A nanobody against the thiamine biosynthesis protein ThiS

The target is ThiS from Lederbergia lenta: MQIVLNGKMQEIPIEVTRVKELIHFLSLNKDLAIVEQNGRILGRSEWSEMEITDNDHFEIVQFVGGG

The starting nanobody, numbered sequentially rather than by an antibody scheme: QVQLQESGGGLVQAGGSLRLSCAASGSTFSFSIGGWYRQAPGKEREFVAGILRGGGTIYADSVKGRFTISRDNAKNTVYLQMNSLKPEDTAVYYCAVAERIPGVIFNLGTGEWDYWGQGTQVTVSS

The two are predicted to dock like this:
């Protein structure tokens, strides 16, 4: 299954079907990540319920550092 | 190529409000992430707030609930609404933008930003 992640095509495993699983697949810290799906900001409580559709557009970023 | 110009700084009494603006000029420029930093005399520049193209935001703990970052994508402009200002907020405020985020990790250190503004002074009197 393919998605567009931060402007680039990204292949993801077929078993990754929810946003929470995508965050885990990307090895991101759920407490530091911001997720937008098709232009909508998702709250962390939504990640387990939101399904991923083929060719979805994600903007996902984890902020780190400060120096 | 790209130039950032901050505006809206000034002198304000504690408890007051200011709204900072940062306009990006460049005929084809579009940025994925915008942010605000501040630097008080004798201190290191510190992160204040950041905003993604779609409106996702992040704030430093010291400003949560008091400051609001926003953006107008049509104008390539980033704003910072600062409410309930404290003397500790006194600093030169800098805007910064990055055109793209490589991968999914963004380091808030100064090396990740493509362009920086010149800064605008905010002074909060007690």
């Amino acid at each position: 299954m393919q998605i567009v992640l931060n402007g680039k095509m990204q292949e993801i495993p077929i078993e990754v079907t929810r946003v929470k699983e995508l965050i885990h697949f990307l090895s991101l810290n759920k407490d530091l990540a911001i997720v937008e799906q098709n232009g909508r900001i998702l709250g962390r409580s939504e990640w387990s319920e939101m399904e991923i559709t083929d060719n979805d557009h994600f903007e996902i970023v984890q902020f780190v550092g400060g120096g | 190529q790209v130039q950032l110009q901050e505006s809206g700084g000034g002198l304000v009494q504690a408890g007051g409000s200011l709204r900072l603006s940062c306009a990006a000029s460049g005929s084809t420029f579009s940025f994925s992430i915008g942010g605000w930093y501040r630097q008080a005399p004798g201190k290191e520049r510190e992160f204040v707030a950041g905003i993604l193209r779609g409106g996702g935001t992040i704030y430093a703990d010291s400003v949560k609930g008091r400051f609001t970052i926003s953006r107008d994508n049509a104008k390539n402009t980033v704003y910072l609404q600062m409410n309930s200002l404290k003397p500790e907020d006194t600093a030169v405020y800098y805007c910064a933008v990055a055109e793209r985020i490589p991968g999914v990790i963004f380091n808030l250190g100064t090396g990740e930003w493509d362009y920086w503004g010149q800064g605008t002074q905010v002074t909060v009197s007690s």

Every structure and binding outcome here comes from computation, not measurement.

The first trial changes the binder's Gly54 to His, Gly56 to Lys and Phe106 to Val. Both CDR2 glycines hydrogen-bond through their backbones to the target's Glu36, while Phe106 in CDR3 pairs its backbone with target Gln62 and Val64 and rests against Phe63. Next to the starting design, which is the baseline, the variant is predicted to bind worse. No reliable pose emerges, perhaps because both loops are disturbed at once.

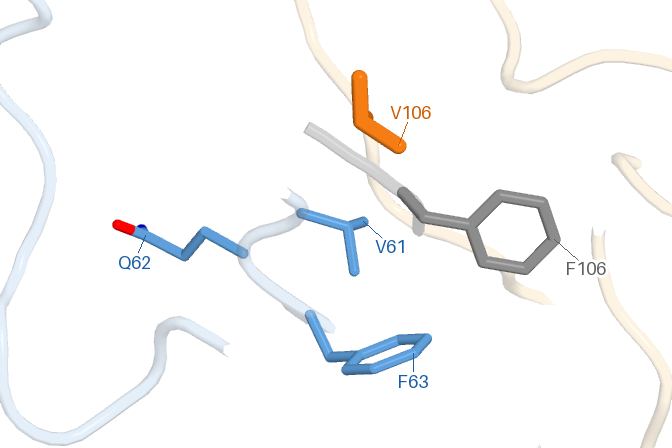
Phe106 to Val, overlaid on the earlier pose near target Val61, Gln62 and Phe63, with the old side chain gray, the new orange and the target blue. Throughout, dashed lines are the polar contacts of just the one model drawn; only those that persist from model to model count as bonds in the text.

The next trial changes Phe106 to Tyr and Asn107, which touches target Val64, to His. Predicted affinity stays level, and the baseline stands. The binder shifts: Tyr106 meets target Leu5, Leu26 and Leu28, and His107 hydrogen-bonds to target Gln62. These gains may offset the bonds that Gly54 and Gly56 lose with Glu36.

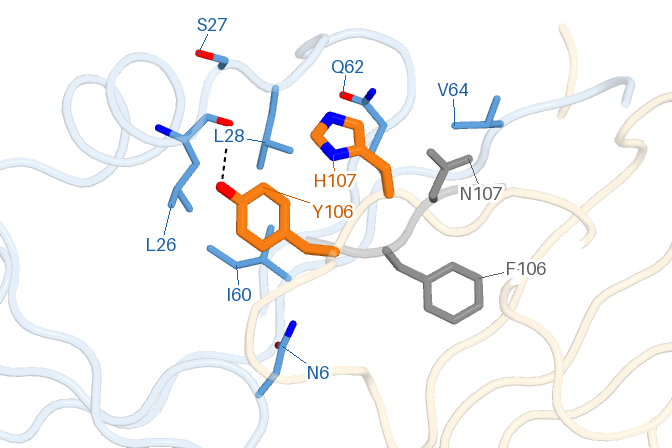
Phe106 to Tyr and Asn107 to His, with the old binder overlaid on the new pose, near target Leu26, Leu28, Gln62 and Val64.

In CDR3, Ile101 to Leu, Val104 to Leu and Ile105 to Gln replace residues that touch, respectively, the target's Val61, its Leu5 and Leu28, and its Gln62 and Val64. So edited, the binder is expected to bind about as strongly, and the baseline is unchanged. Leu101 adds target Asn6 and Leu104 adds target Leu26, but Gln105 makes little contact and Gly56 loses its bond, a plausibly even trade.

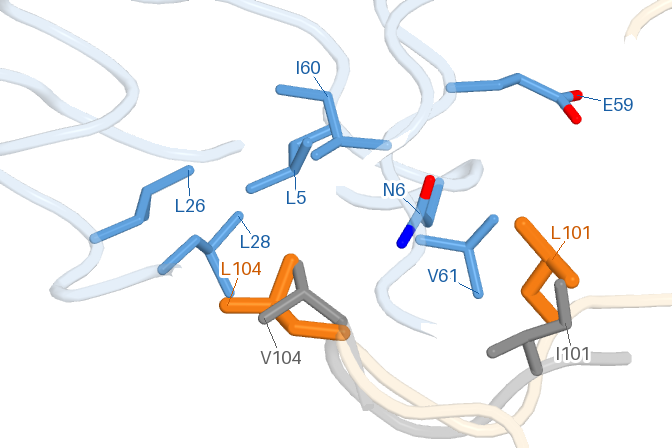
Val104 to Leu and Ile101 to Leu near target Leu5, Asn6, Leu26, Leu28 and Val61.

Gly55 to Ser and Thr57 to Gln alter a residue whose backbone bonds to target Glu36 and one that grazes target Ile34. Computed affinity holds steady, and neither is kept. Ser55 loses the bond and only brushes target Ile41, while Gln57 stays peripheral, suggesting that this one bond is dispensable.

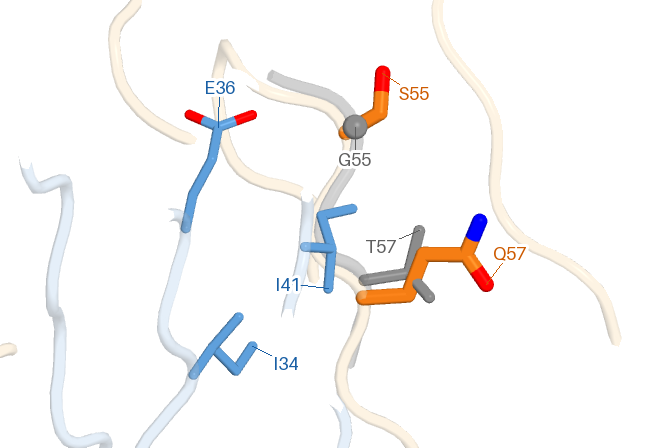
Gly55 to Ser and Thr57 to Gln near target Ile34, Glu36 and Ile41.

Leu52, which lies against the target's Ile34, Glu36 and Val61, becomes Ile, and Gly56 becomes Asp. The variant is predicted to bind worse than the baseline and is dropped. Its placement is uncertain, but a carboxylate beside Glu36 would be expected to repel it.

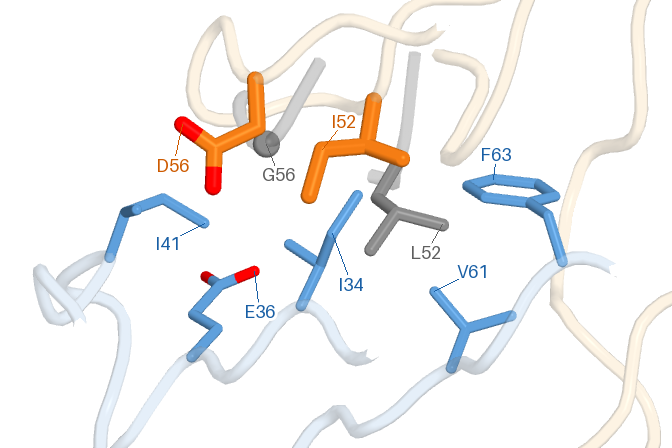
Leu52 to Ile and Gly56 to Asp near target Ile34, Glu36 and Val61.

Ile33 to Ser in CDR1, Gly56 to Val and Asn107 to Arg change contacts with target Phe63, Glu36 and Val64, respectively. Predicted affinity falls, so the baseline stays. No dependable complex is modelled. Serine offers little to an aromatic ring, and branched valine may crowd the CDR2 loop.

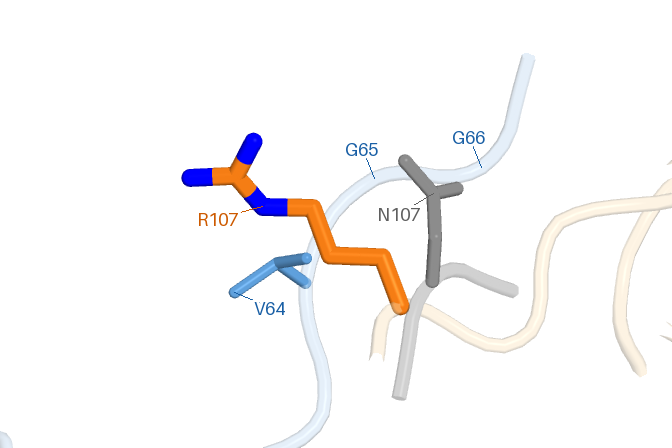
Asn107 to Arg, overlaid on the earlier pose near target Val64, Gly65 and Gly66.

Thr57, at the edge of target Ile34, becomes Ile, and Gly103, whose backbone bonds to target Asn6, becomes Leu. This binder is expected to bind less strongly and is set aside. Without a trustworthy pose, the cause remains open.

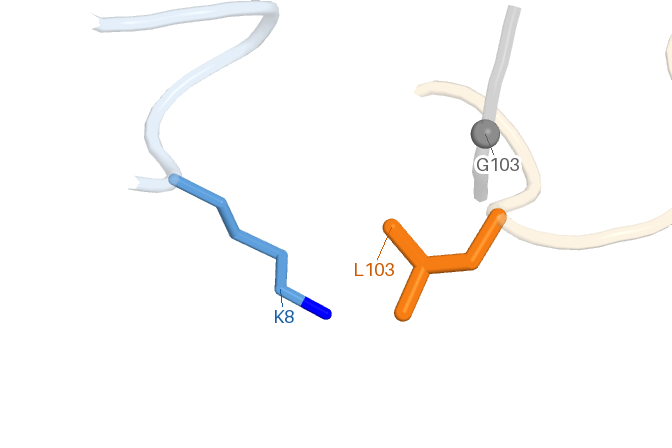
Gly103 to Leu, overlaid on the earlier pose near target Lys8.

Gly56 to Ser is paired with Ile101 to Leu, at the contacts with target Glu36 and Val61. Predicted affinity goes up sharply, and this becomes the baseline. Ser56 keeps the backbone bond to Glu36 and adds a side-chain bond, Leu101 reaches target Asn6, and the binder's Ser32 now bonds to target Glu59. A small hydroxyl donor suits a carboxylate, and Leu101 brought no net gain earlier, so serine is the likelier cause, though it is not tested alone.

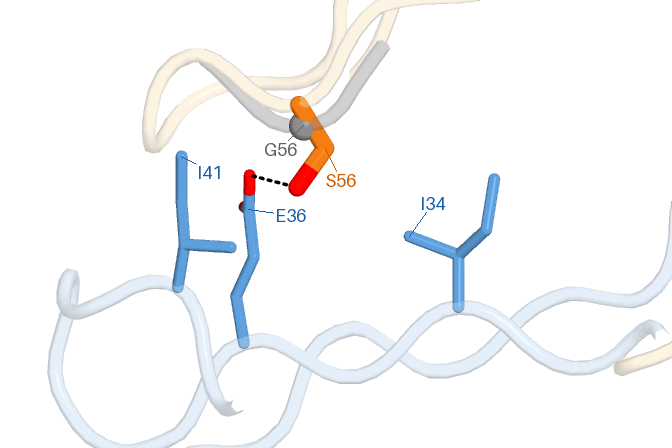
Gly56 to Ser near target Ile34, Glu36 and Ile41.

Leu101 to Tyr and Val104 to His replace aliphatic residues that touch the target's Asn6 and Val61 and its Leu28, respectively. The variant is predicted to bind far worse than the baseline and is discarded. It finds no convincing pose, possibly because rings with polar groups fit this largely nonpolar surface poorly.

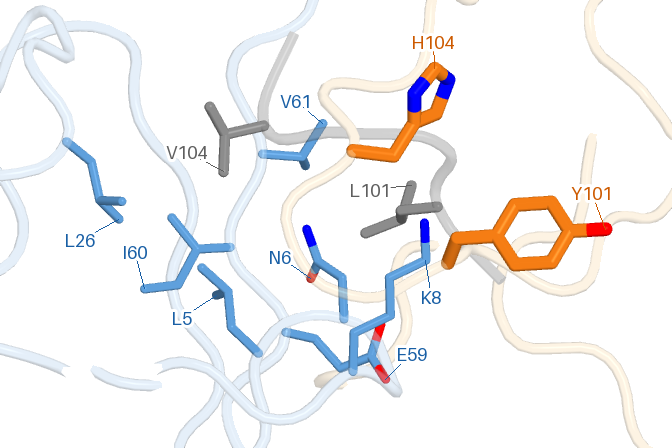
Val104 to His and Leu101 to Tyr, overlaid on the earlier pose near target Leu5, Asn6, Leu26 and Val61.

Ile58, a CDR2 residue against target Phe63, becomes Phe, and Val104 becomes Ile. Computed affinity falls, and the baseline remains. Phe58 still meets Phe63, and Ile104 keeps its contacts while adding target Leu26, so the contacts do not explain the loss.

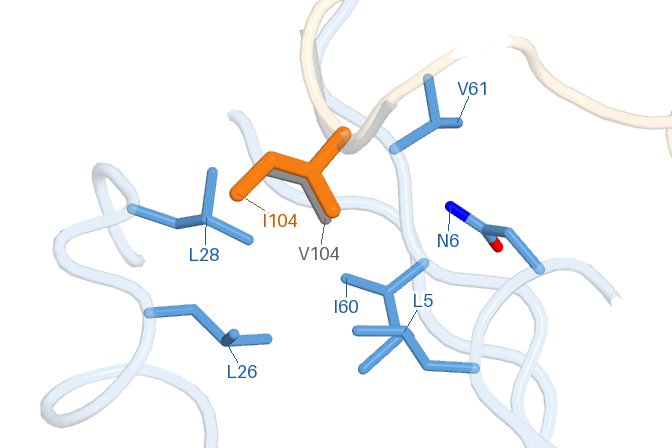
Val104 to Ile near target Leu5, Leu26 and Leu28.

Ile33 to Leu and Ile58 to Tyr change two residues that touch target Phe63. The binder is expected to bind more strongly and becomes the baseline. Both keep that contact, Tyr58 extends to target Ile34, and the binder's Ile105 gains target Leu28. Fuller burial of nonpolar surface may help, but the credit cannot be divided.

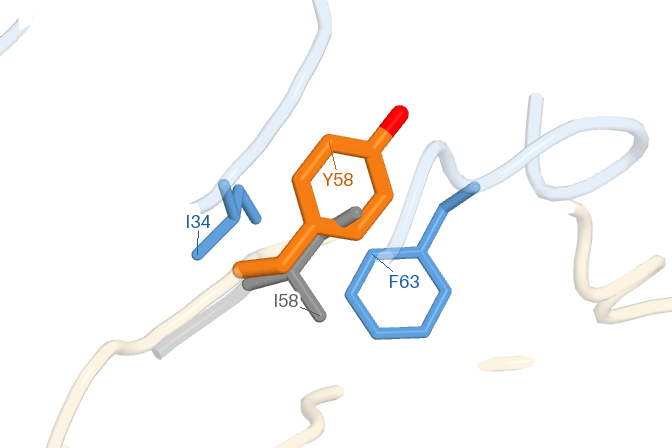
Ile58 to Tyr near target Ile34 and Phe63.

Leu101, against target Asn6 and Val61, becomes His, and Val104, against target Leu5 and Leu28, becomes Pro. Predicted affinity goes down steeply, and both are rejected. His101 keeps the same neighbors, and Pro104 still pairs with target Gln62 but trades Leu5 for Ile60. The binder's Gly103 and Ile105 each lose a contact, suggesting that the loop sits less well.

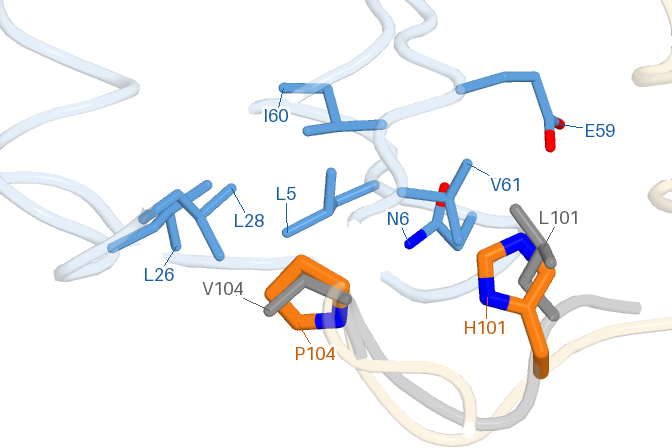
Val104 to Pro and Leu101 to His near target Leu5, Asn6, Leu28, Ile60 and Val61.

Leu52 to Lys, Thr57 to Ala and Tyr58 to Phe alter three neighbors of target Ile34, with Leu52 also covering Glu36 and Val61. The variant is predicted to bind far worse than the baseline and is not kept. Phe58 retains its contacts and Ala57 has no lasting ones. Lys52 leaves Ile34 and bonds to the backbone of target Glu59, while the binder's Ser32 and Gly55 lose their hydrogen bonds. Placing a charge against Val61 may be costly despite the nearby glutamates.

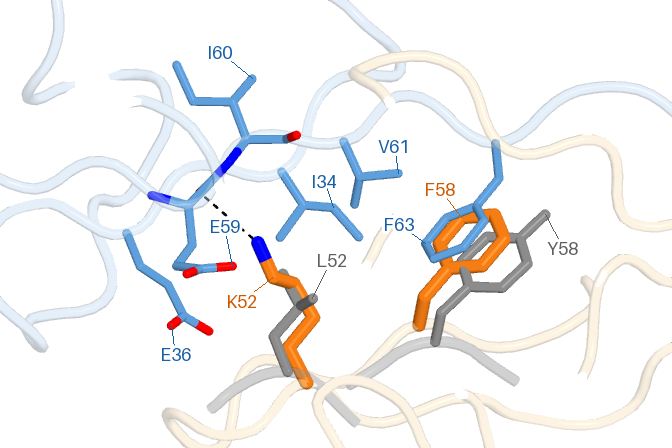
Leu52 to Lys and Tyr58 to Phe near target Ile34, Glu36, Glu59, Val61 and Phe63.

Tyr58 to Val and Asn107 to Asp change contacts with the target's Ile34 and Phe63 and its Val64, respectively. Predicted affinity stays level, leaving the baseline in place. Val58 touches only Phe63 and Asp107 still meets Val64, so the ring at 58 appears inessential.

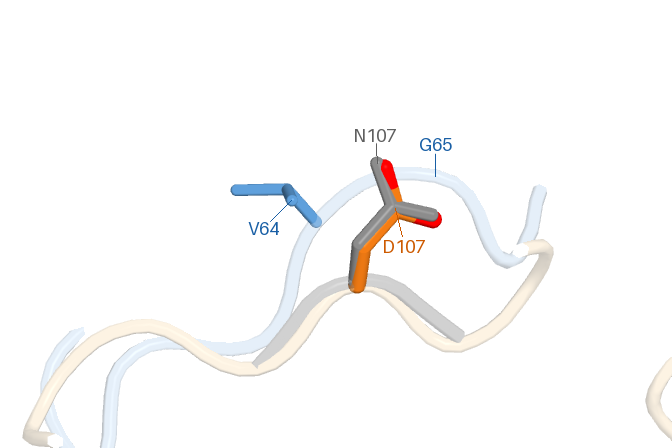
Asn107 to Asp near target Val64 and Gly65.

Gly55 to Trp, Ser56 to Met and Thr57 to Val replace two hydrogen-bond partners of target Glu36 and their peripheral neighbor. This binder is expected to bind much less strongly and is dropped. Trp55 lies against target Glu36 and Ile41, Met56 turns to target Ile34 and Val61, and Val57 makes no lasting contact. Binder positions 54 to 56 all lose their bonds to Glu36, and nonpolar contact probably cannot compensate.

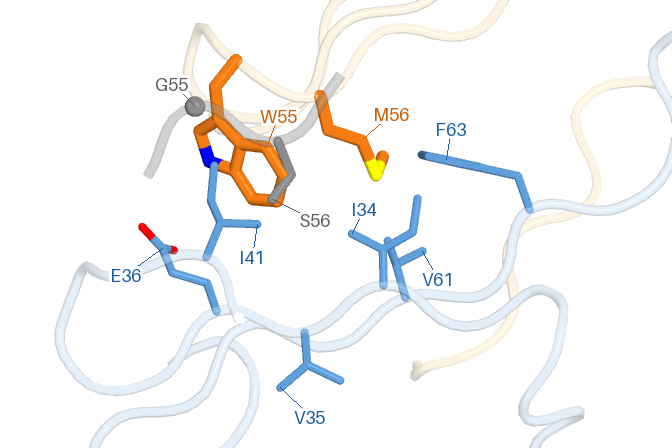
Ser56 to Met and Gly55 to Trp near target Ile34, Glu36, Ile41 and Val61.

Gly54 to Asp, Tyr58 to Asp and Ile105 to Val affect contacts with target Glu36, with Ile34 and Phe63, and with Leu28, Gln62 and Val64, respectively. Computed affinity goes down greatly, and the baseline holds. No credible pose results. One aspartate would likely face a like charge and the other a hydrophobic patch.

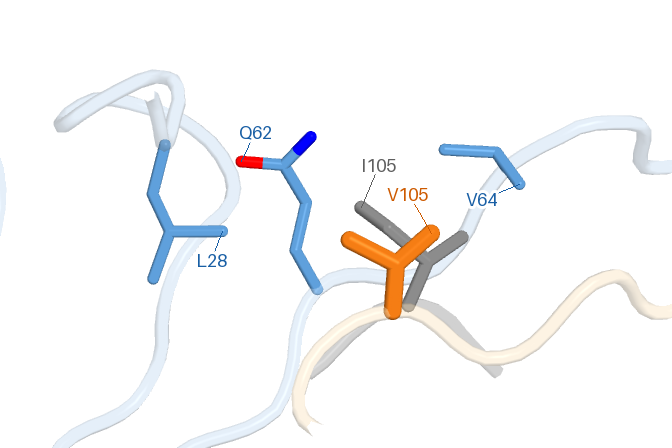
Ile105 to Val near target Leu28, Gln62 and Val64.

Leu101 to Ile, Gly103 to Asp and Gly109 to Leu change residues that, respectively, touch target Asn6 and Val61, bond to Asn6, and skim Val64 and Gly65. The variant is predicted to bind better than the baseline and replaces it. Ile101 keeps both contacts, Asp103 gives up the bond, Leu109 settles against Gly65, and the binder's Leu52 gains target Phe63. The added nonpolar contact may explain the gain, though no substitution is isolated.

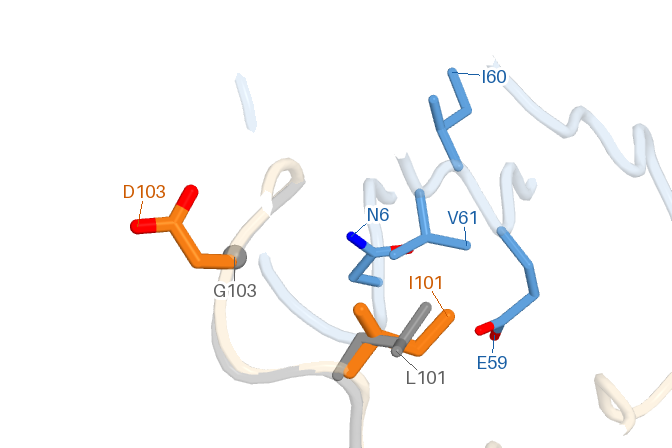
Leu101 to Ile and Gly103 to Asp near target Asn6, Glu59, Ile60 and Val61.

This is the best design overall, with a confidently modelled interface and far stronger predicted binding than the start. It carries Leu33, Ser56, Tyr58, Asp103 and Leu109: QVQLQESGGGLVQAGGSLRLSCAASGSTFSFSLGGWYRQAPGKEREFVAGILRGGSTYYADSVKGRFTISRDNAKNTVYLQMNSLKPEDTAVYYCAVAERIPDVIFNLLTGEWDYWGQGTQVTVSS

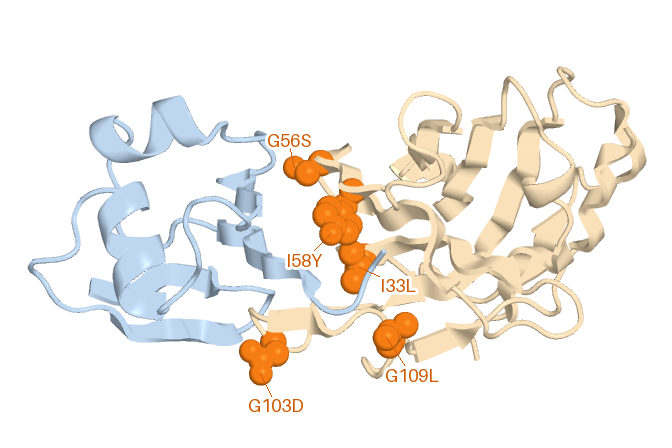
The whole final complex, with the target pale blue, the binder pale orange and side chains that differ from the start as orange spheres.

The predictions favor a binder that pairs the backbones of residues 104, 106 and 108 with target Gln62 and Val64 and covers target Phe63 with hydrophobic groups from positions 33, 52, 58, 106 and 108. They favor aliphatic side chains at binder positions 52 and 101 against target Val61, at 104 against target Leu5 and Leu28, and possibly at 109 against target Gly65. Target Glu36 is best served by a compact Gly54, Gly55 and Ser56 loop that supplies hydrogen bonds, while binder position 107 tolerates some variety. Although the evidence comes from combined substitutions, the predictions argue against bulky or acidic residues at 54 to 56, charge at 52 or 58, polar rings at 101 or 104, and proline at 104.